Residue substitutions in a minibinder against an archaeal nucleotidyl transferase domain protein

The target is a polymerase nucleotidyl transferase domain-containing protein from Archaea.

Target sequence: MMAELRRVRLSQRQKRELIRYLRGLKKELGDVEVYLFGSRVYGTPLVDSDLDMLVVSEALGRRGFIENMMVLSSLWDGSYTIEIFPYTPSQIRQYRGRKTIIHEALTKGVRIKL

Starting binder sequence: QFIFVLKRRNRRAFKRAFKRQFIDLYDIDDDDDDDEDDAREKIKARLRRLAELAAGDPELREFAAELTAEVEALLQ

Predicted complex (target, then binder):
Amino acid sequence: MMAELRRVRLSQRQKRELIRYLRGLKKELGDVEVYLFGSRVYGTPLVDSDLDMLVVSEALGRRGFIENMMVLSSLWDGSYTIEIFPYTPSQIRQYRGRKTIIHEALTKGVRIKL
Amino acid sequence: QFIFVLKRRNRRAFKRAFKRQFIDLYDIDDDDDDDEDDAREKIKARLRRLAELAAGDPELREFAAELTAEVEALLQ
């Protein structure tokens, strides 16, 4: 997991906070893929830049969109902010190639399989 | 009983993520105007659901109202 985070522009402390969160996602969702993207991956981040995160899991089909955003946002306890984009695999297949956020995450992001 | 804990620092990022999803629902390059009404209704349903989840927490109600107003301004 730490090797996958080499491309992510975060401090070592921030990476440890992220790893704790990712373990929490695995506990909450079971099988999950995460794509880290945005300025912290391929841009020039500011100190207070968000980390953009696409979260893909079949388990996200059990709740509505807002419930998923609230649950996954509530798990975050790190010292910086994250933007969370929760989708099922079927939604990813439906939106692939045309949706800006999904396209950028899948093509430029760092993929972490949990 | 489901209790949401959304810290103030995460509220702004939540609103940004929600609004970026709004752009994805509309597909900024979409030539088909018929889908706009469906996207608009999905966005409104999501905001109503947020308001329902927020009903028991005054600070979360204020947050839901803020996001609703911001999104309604984008729909104008």
């Amino acid at each position: 997991m730490m090797a996958e985070l080499r491309r992510v522009r975060l401090s070592q402390r921030q990476k440890r906070e992220l790893i704790r969160y990712l373990r929490g996602l695995k506990k909450e969702l079971g099988d999950v893929e995460v794509y880290l993207f945005g300025s912290r991956v391929y841009g020039t981040p500011l100190v207070d830049s968000d980390l953009d995160m696409l979260v893909v899991s079949e388990a996200l089909g059990r709740r509505g969109f807002i419930e998923n955003m609230m649950v996954l946002s509530s798990l975050w306890d790190g010292s910086y902010t994250i933007e969370i984009f929760p989708y099922t695999p079927s939604q990813i297949r439906q939106y692939r190639g045309r949706k800006t956020i999904i396209h950028e995450a899948l093509t430029k992001g760092v993929r972490i399989k949990l | 009983q489901f209790i949401f804990v959304l810290k103030r620092r995460n509220r702004r990022a939540f609103k940004r993520a929600f609004k970026r999803q709004f752009i994805d629902l509309y597909d900024i390059d979409d030539d088909d105007d018929d889908d706009e009404d469906d996207a608009r209704e999905k966005i409104k349903a999501r905001l109503r659901r947020l308001a329902e989840l927020a009903a028991g927490d005054p600070e979360l109600r204020e947050f839901a109202a803020e996001l609703t107003a911001e999104v309604e301004a984008l729909l104008q």

All structures and effects described here are computed predictions, and none has been tested by experiment.

The first design, bearing Phe14 to Arg and Phe18 to Ala, is predicted to fall far short of the template, the best binder so far and at this stage the starting sequence. In the template, these first-helix phenylalanines cover a hydrophobic patch on a target helix, Phe14 against Met69 and Met70 and Phe18 against Ile66. The variant cannot be placed reliably on the target. A charge and a much smaller side chain probably suit this patch poorly, though their effects cannot be separated.

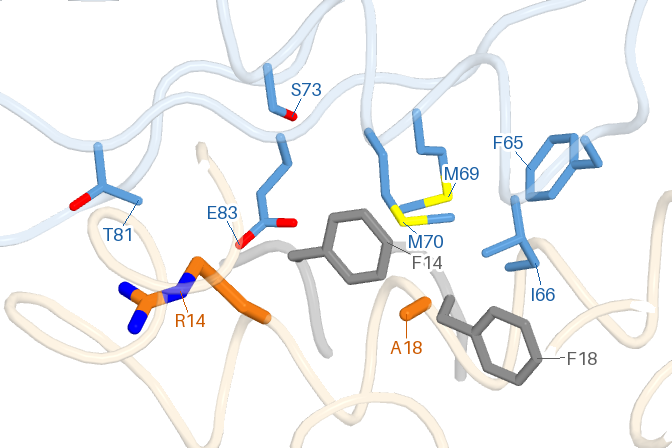
Phe14 to Arg and Phe18 to Ala near target Ile66, Met69 and Met70, with old side chains in gray, new ones in orange and target residues in blue. Here and below, any dashes link polar atoms that lie close in one sampled model; the text follows the consensus of the predictions, so the two can differ.

For Phe2 to Arg, in the binder's N-terminal loop, predicted binding is up. Arginine keeps the contact with target Val71 and adds a salt bridge to Glu28, which apparently outweighs the nearby positive charge of target Arg63. Binder Phe4, Leu6 and Arg9 also gain contacts. This design becomes the template.

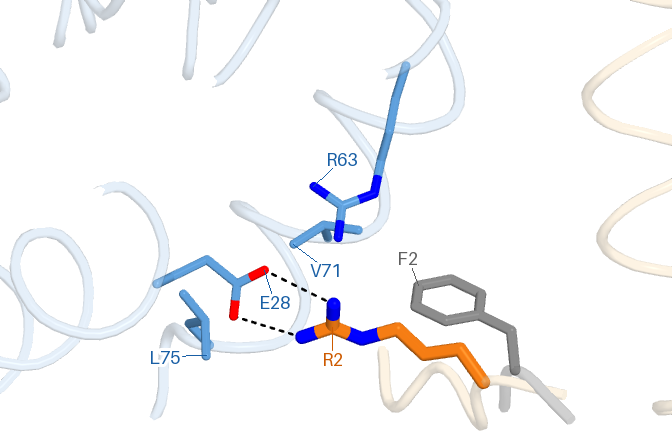
Phe2 to Arg with target Glu28, Arg63 and Val71.

Introducing Leu6 to Ala and Leu50 to Phe lowers the predicted affinity. In the loop, Leu6 rests against target Ser73, whereas alanine makes no lasting contact, and Arg2 loses its hold on Glu28 and Val71. In the second helix, Phe50 meets target Ile66 and Met70 as leucine does. The contacts point to a loosened loop, but neither substitution is tested alone.

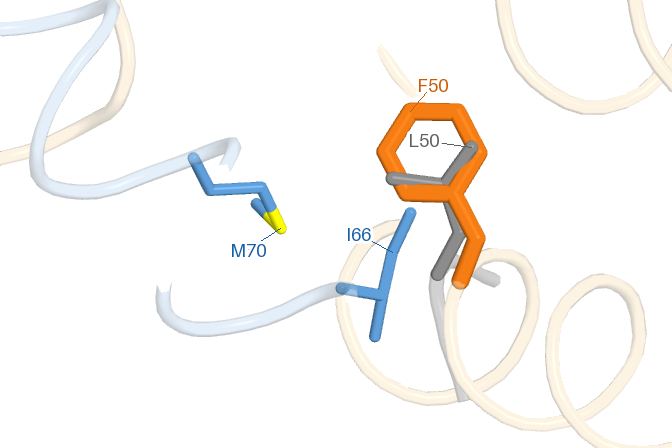
Leu50 to Phe with target Ile66 and Met70.

With Arg20 to Glu, the binder is expected to bind much less strongly. From the first helix, Arg20 forms salt bridges with Asp52 and Glu83 on the target's strands and lies against Phe85. The variant has no dependable modelled position, consistent with repulsion when a carboxylate faces this acidic pair.

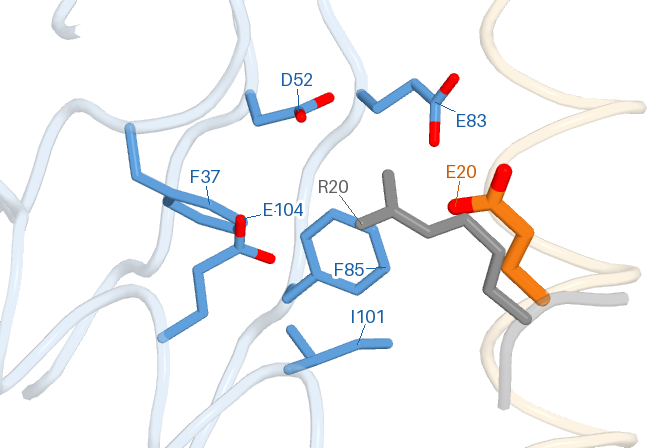
Arg20 to Glu, overlaid on the earlier design's pose, with target Asp52, Glu83 and Phe85.

The design carrying Phe4 to Tyr and Asp24 to Leu is predicted to be about as effective as the template. Tyrosine preserves the aromatic contact with target Met70 and Val71. In the first helix, Leu24 gives up the aspartate's hydrogen bond to the target Thr100 backbone and its contacts with Lys99 and Ile101, settling against Tyr87, Thr100 and Ile102. Nonpolar contact may compensate for the lost bond. The template is unchanged.

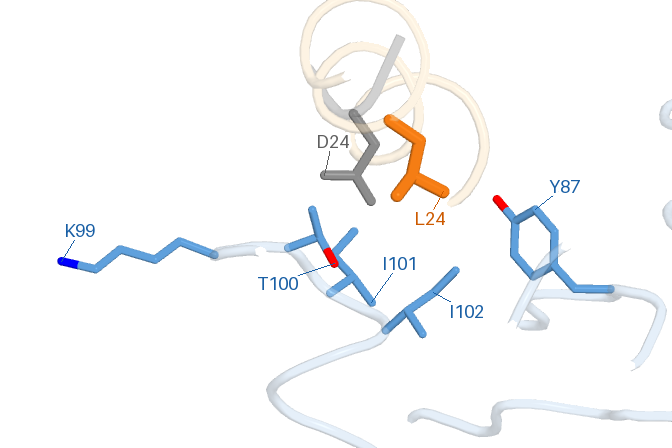
Asp24 to Leu with target Tyr87, Lys99, Thr100, Ile101 and Ile102.

The modelled grip of the Ala13 to Lys variant loosens sharply. Ala13, in the first helix, only grazes target Asp50 and the strand from Thr81 to Glu83. Although these acidic neighbours might seem to invite lysine, no reliable bound arrangement emerges. There is probably too little room for a long side chain.

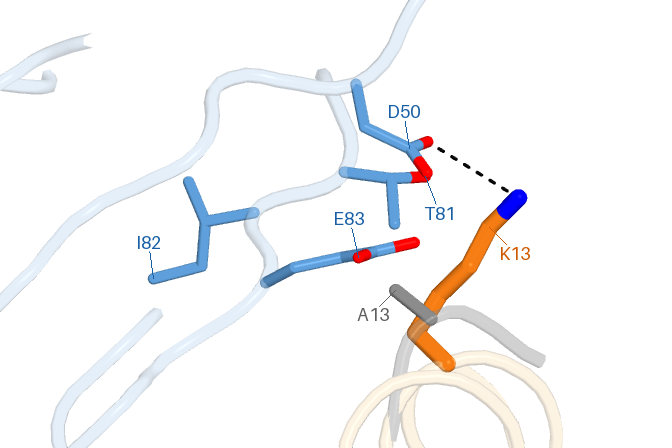
Ala13 to Lys with target Asp50, Thr81, Ile82 and Glu83.

The binder bearing Arg46 to Trp performs much like the template in the predictions and is not carried forward. Both side chains lie against target Phe65 and Ile66 from the second helix, suggesting that this site uses their nonpolar surface more than a charge. Binder Asp24 loses its hydrogen bond to the Thr100 backbone without evident net cost.

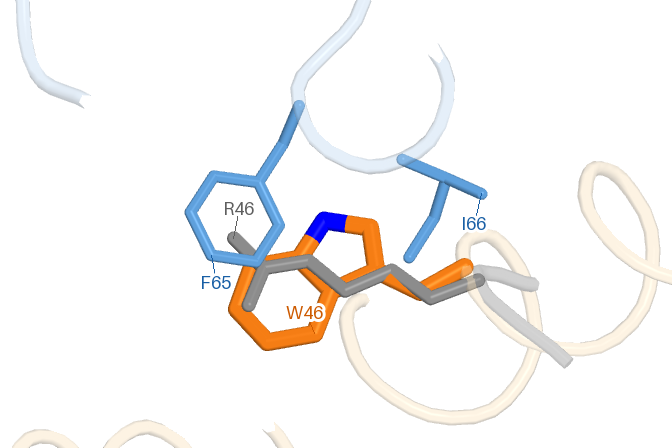
Arg46 to Trp with target Phe65 and Ile66.

For Asn10 to Gln together with Gln21 to Glu, both in the first helix, computed binding rises. Asn10 only brushes target Ser73 and Trp76, while the longer glutamine lies against Trp76 and hydrogen-bonds to the Ile82 backbone. Glu21 retains the contact with target Phe65 and the hydrogen bond to Tyr87, and adds contacts with Phe85 and Ile101 and a salt bridge to Lys99. Either substitution could contribute, and both join Arg2 in the new template.

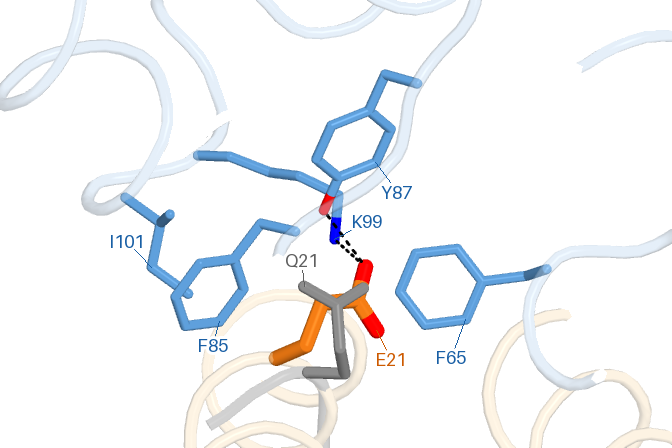
Gln21 to Glu with target Phe65, Phe85, Tyr87, Lys99 and Ile101.

Introducing Phe4 to Ile and Leu53 to Lys greatly lowers the predicted affinity. Isoleucine still reaches target Met70 and Val71, but with a smaller, nonaromatic surface. In the second helix, Lys53 trades leucine's close fit against target Glu67 and Met70 for a salt bridge to Glu67, and binder Glu21 slips away from Phe85 and Ile101. The new charge pair apparently does not make up for the lost packing.

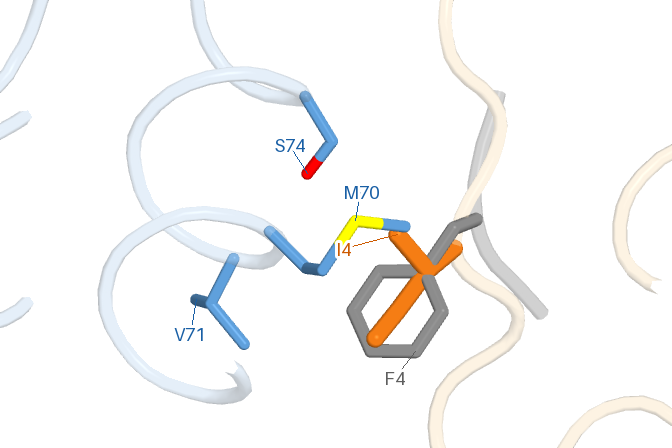
Phe4 to Ile with target Met70, Val71 and Ser74.

Edited by Ala13 to Gly and Arg49 to Asp, the binder is expected to bind about as strongly as the template, which stays in place. Glycine reduces the contact with target Thr81 to a light touch. Asp49, in the second helix, stays against target Ile66 but lacks arginine's salt bridge to Glu67. Elsewhere, Arg2 loses its salt bridge to Glu28, and Gln10 shifts its hydrogen bond from the Ile82 backbone to that of Ser73. Gains and losses may cancel.

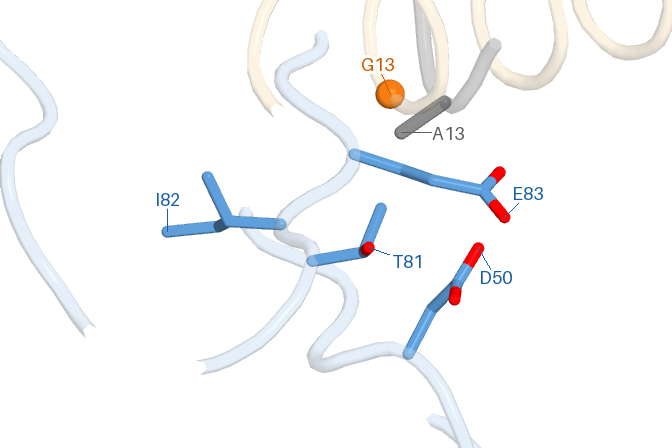
Ala13 to Gly with target Asp50, Thr81, Ile82 and Glu83.

The design with Arg2 to His and Phe4 to Lys is predicted to be a weaker binder. His2 keeps the contact with target Val71 and makes a backbone hydrogen bond with Ser74, but the salt bridge to Glu28 disappears. Lys4 has no persistent partner where phenylalanine covers target Met70 and Val71, a nonpolar surface ill suited to a charge. Either loss could account for the decline.

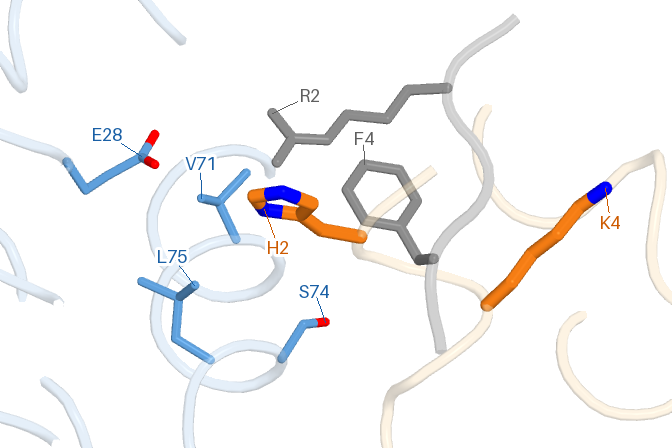
Arg2 to His and Phe4 to Lys with target Glu28, Val71 and Ser74, the old binder overlaid on the new pose.

The predicted grip of the Arg49 to Phe variant loosens. Phenylalanine lies against target Glu67 without forming a salt bridge and no longer contacts Ile66. Since the design containing Asp49 holds level without that bridge, the lost charge may not be the whole explanation, and the ring may also fit poorly.

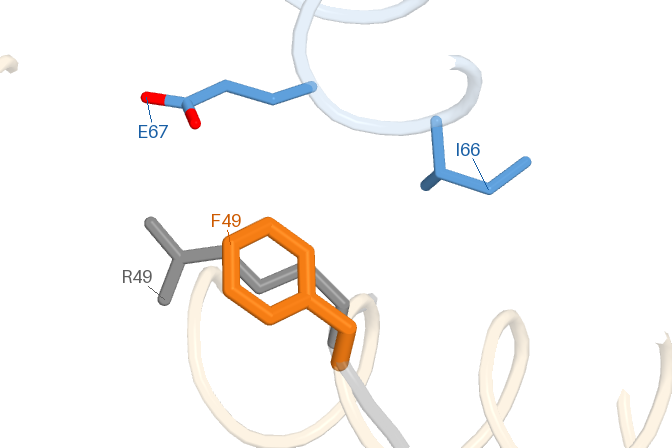
Arg49 to Phe with target Ile66 and Glu67.

The binder bearing Glu21 to Gln is predicted to underperform the template. Glutamine keeps the hydrogen bond to target Tyr87 and the contacts with Phe65 and Phe85, but loses Ile101 and the salt bridge to Lys99. Binder Asp24 also loses some of its hold on Thr100. This reversion isolates position 21 and indicates that its negative charge contributes in the template.

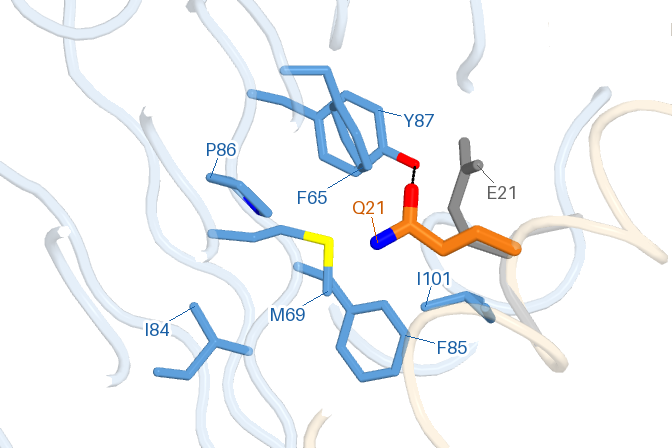
Glu21 to Gln with target Phe65, Phe85, Tyr87 and Ile101.

For Val5 to Phe, predicted binding is flat, and the template is retained. Both side chains at this loop position only skim target Ser74, so the larger ring appears to find no useful surface to cover.

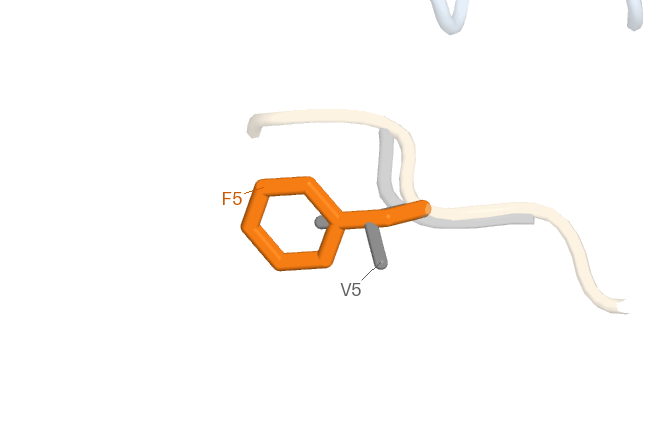
Val5 to Phe, with no target residue near enough to be drawn.

Introducing Ala13 to Leu sharply reduces the computed affinity. Alanine sits against target Thr81, whereas leucine only grazes Ile82, and binder Gln10 loses its hydrogen bond to the Ile82 backbone. Together with the lysine and glycine designs, this suggests a size limit where the first helix approaches the target strand.

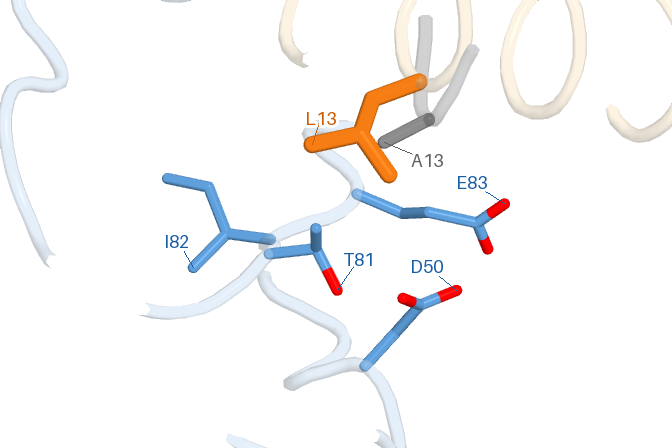
Ala13 to Leu with target Asp50, Thr81, Ile82 and Glu83.

With Arg20 to Tyr, the binder is expected to bind far less strongly. The ring rests against target Phe85 and Ile101 but cannot replace the salt bridges to Asp52 and Glu83, and contacts shift along the first helix. Neither an acidic nor an aromatic replacement matches arginine here, implying a need for positive charge.

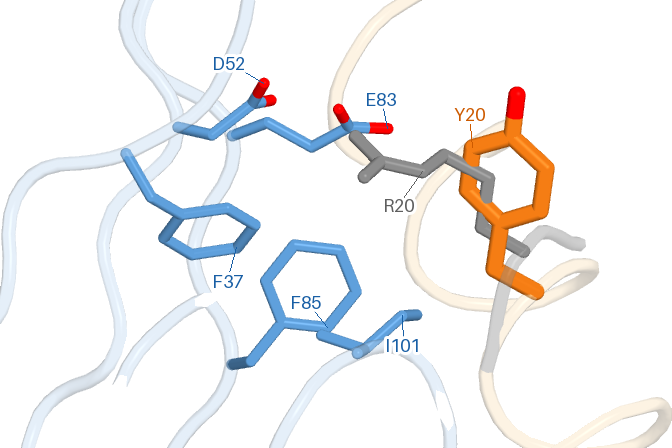
Arg20 to Tyr with target Asp52, Glu83, Phe85 and Ile101.

The design combining Tyr26 to Leu and Leu53 to Lys is a weaker predicted binder. Position 26, in the first helix, has no sustained target contact with either residue. Lys53 lies against target Glu67 and Met70 as leucine does, this time without a salt bridge. These contacts do not explain the decline. Both designs containing Lys53 fare worse, but each carries another substitution.

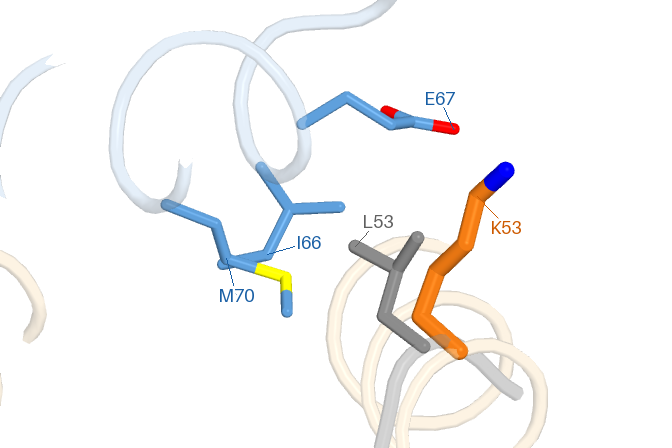
Leu53 to Lys with target Ile66, Glu67 and Met70.

The modelled grip of the variant with Gln10 to Glu and Arg49 to Leu loosens greatly. Glu10 remains against target Trp76 but loses the hydrogen bond to the Ile82 backbone, plausibly because a carboxylate lacks the donor group of an amide. Leu49 keeps the contact with target Ile66 and forfeits the salt bridge to Glu67. The share due to each is unresolved.

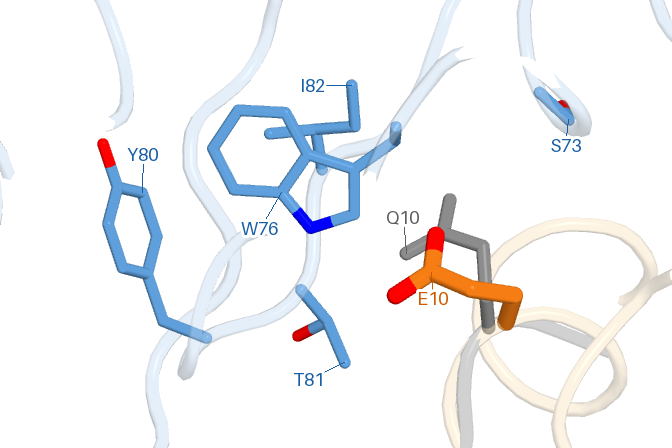
Gln10 to Glu with target Ser73, Trp76 and Ile82.

The best design overall carries Phe2 to Arg, Asn10 to Gln and Gln21 to Glu. It has a confidently modelled interface and is predicted to bind far better than the starting sequence.

Final binder sequence: QRIFVLKRRQRRAFKRAFKREFIDLYDIDDDDDDDEDDAREKIKARLRRLAELAAGDPELREFAAELTAEVEALLQ

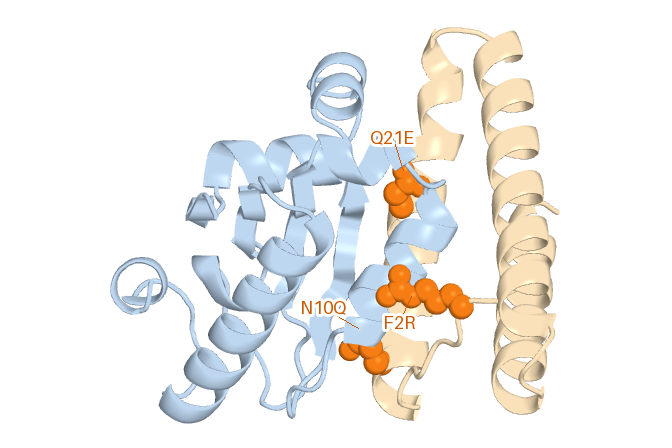
The final complex, with the target in pale blue, the binder in pale orange and side chains that differ from the start as orange spheres.

The predictions favor a binder that covers the target's hydrophobic helix surface and matches the charges around it. Binder Phe14 and Phe18, tested only together, supply large nonpolar side chains for target Ile66, Met69 and Met70. An aromatic residue at position 4 and leucines at 6, 50 and 53 extend this coverage, although the evidence for them comes from paired substitutions. The clearest charge preferences are Arg20 for target Asp52 and Glu83, Glu21 for Lys99, and Arg2 for Glu28. Position 13 needs a very small side chain, and glutamine appears to suit position 10 as a hydrogen-bond donor to the Ile82 backbone.

Binder positions 5, 24 and 46 tolerate the replacements tried. The predictions argue against bulk at 13, loss of the positive charge at 20 or the negative charge at 21, and phenylalanine at 49. Less certainly, they also disfavor leucine at 49, glutamate at 10 and positive charges at 4, 14 and 53, where the binder meets nonpolar target surface.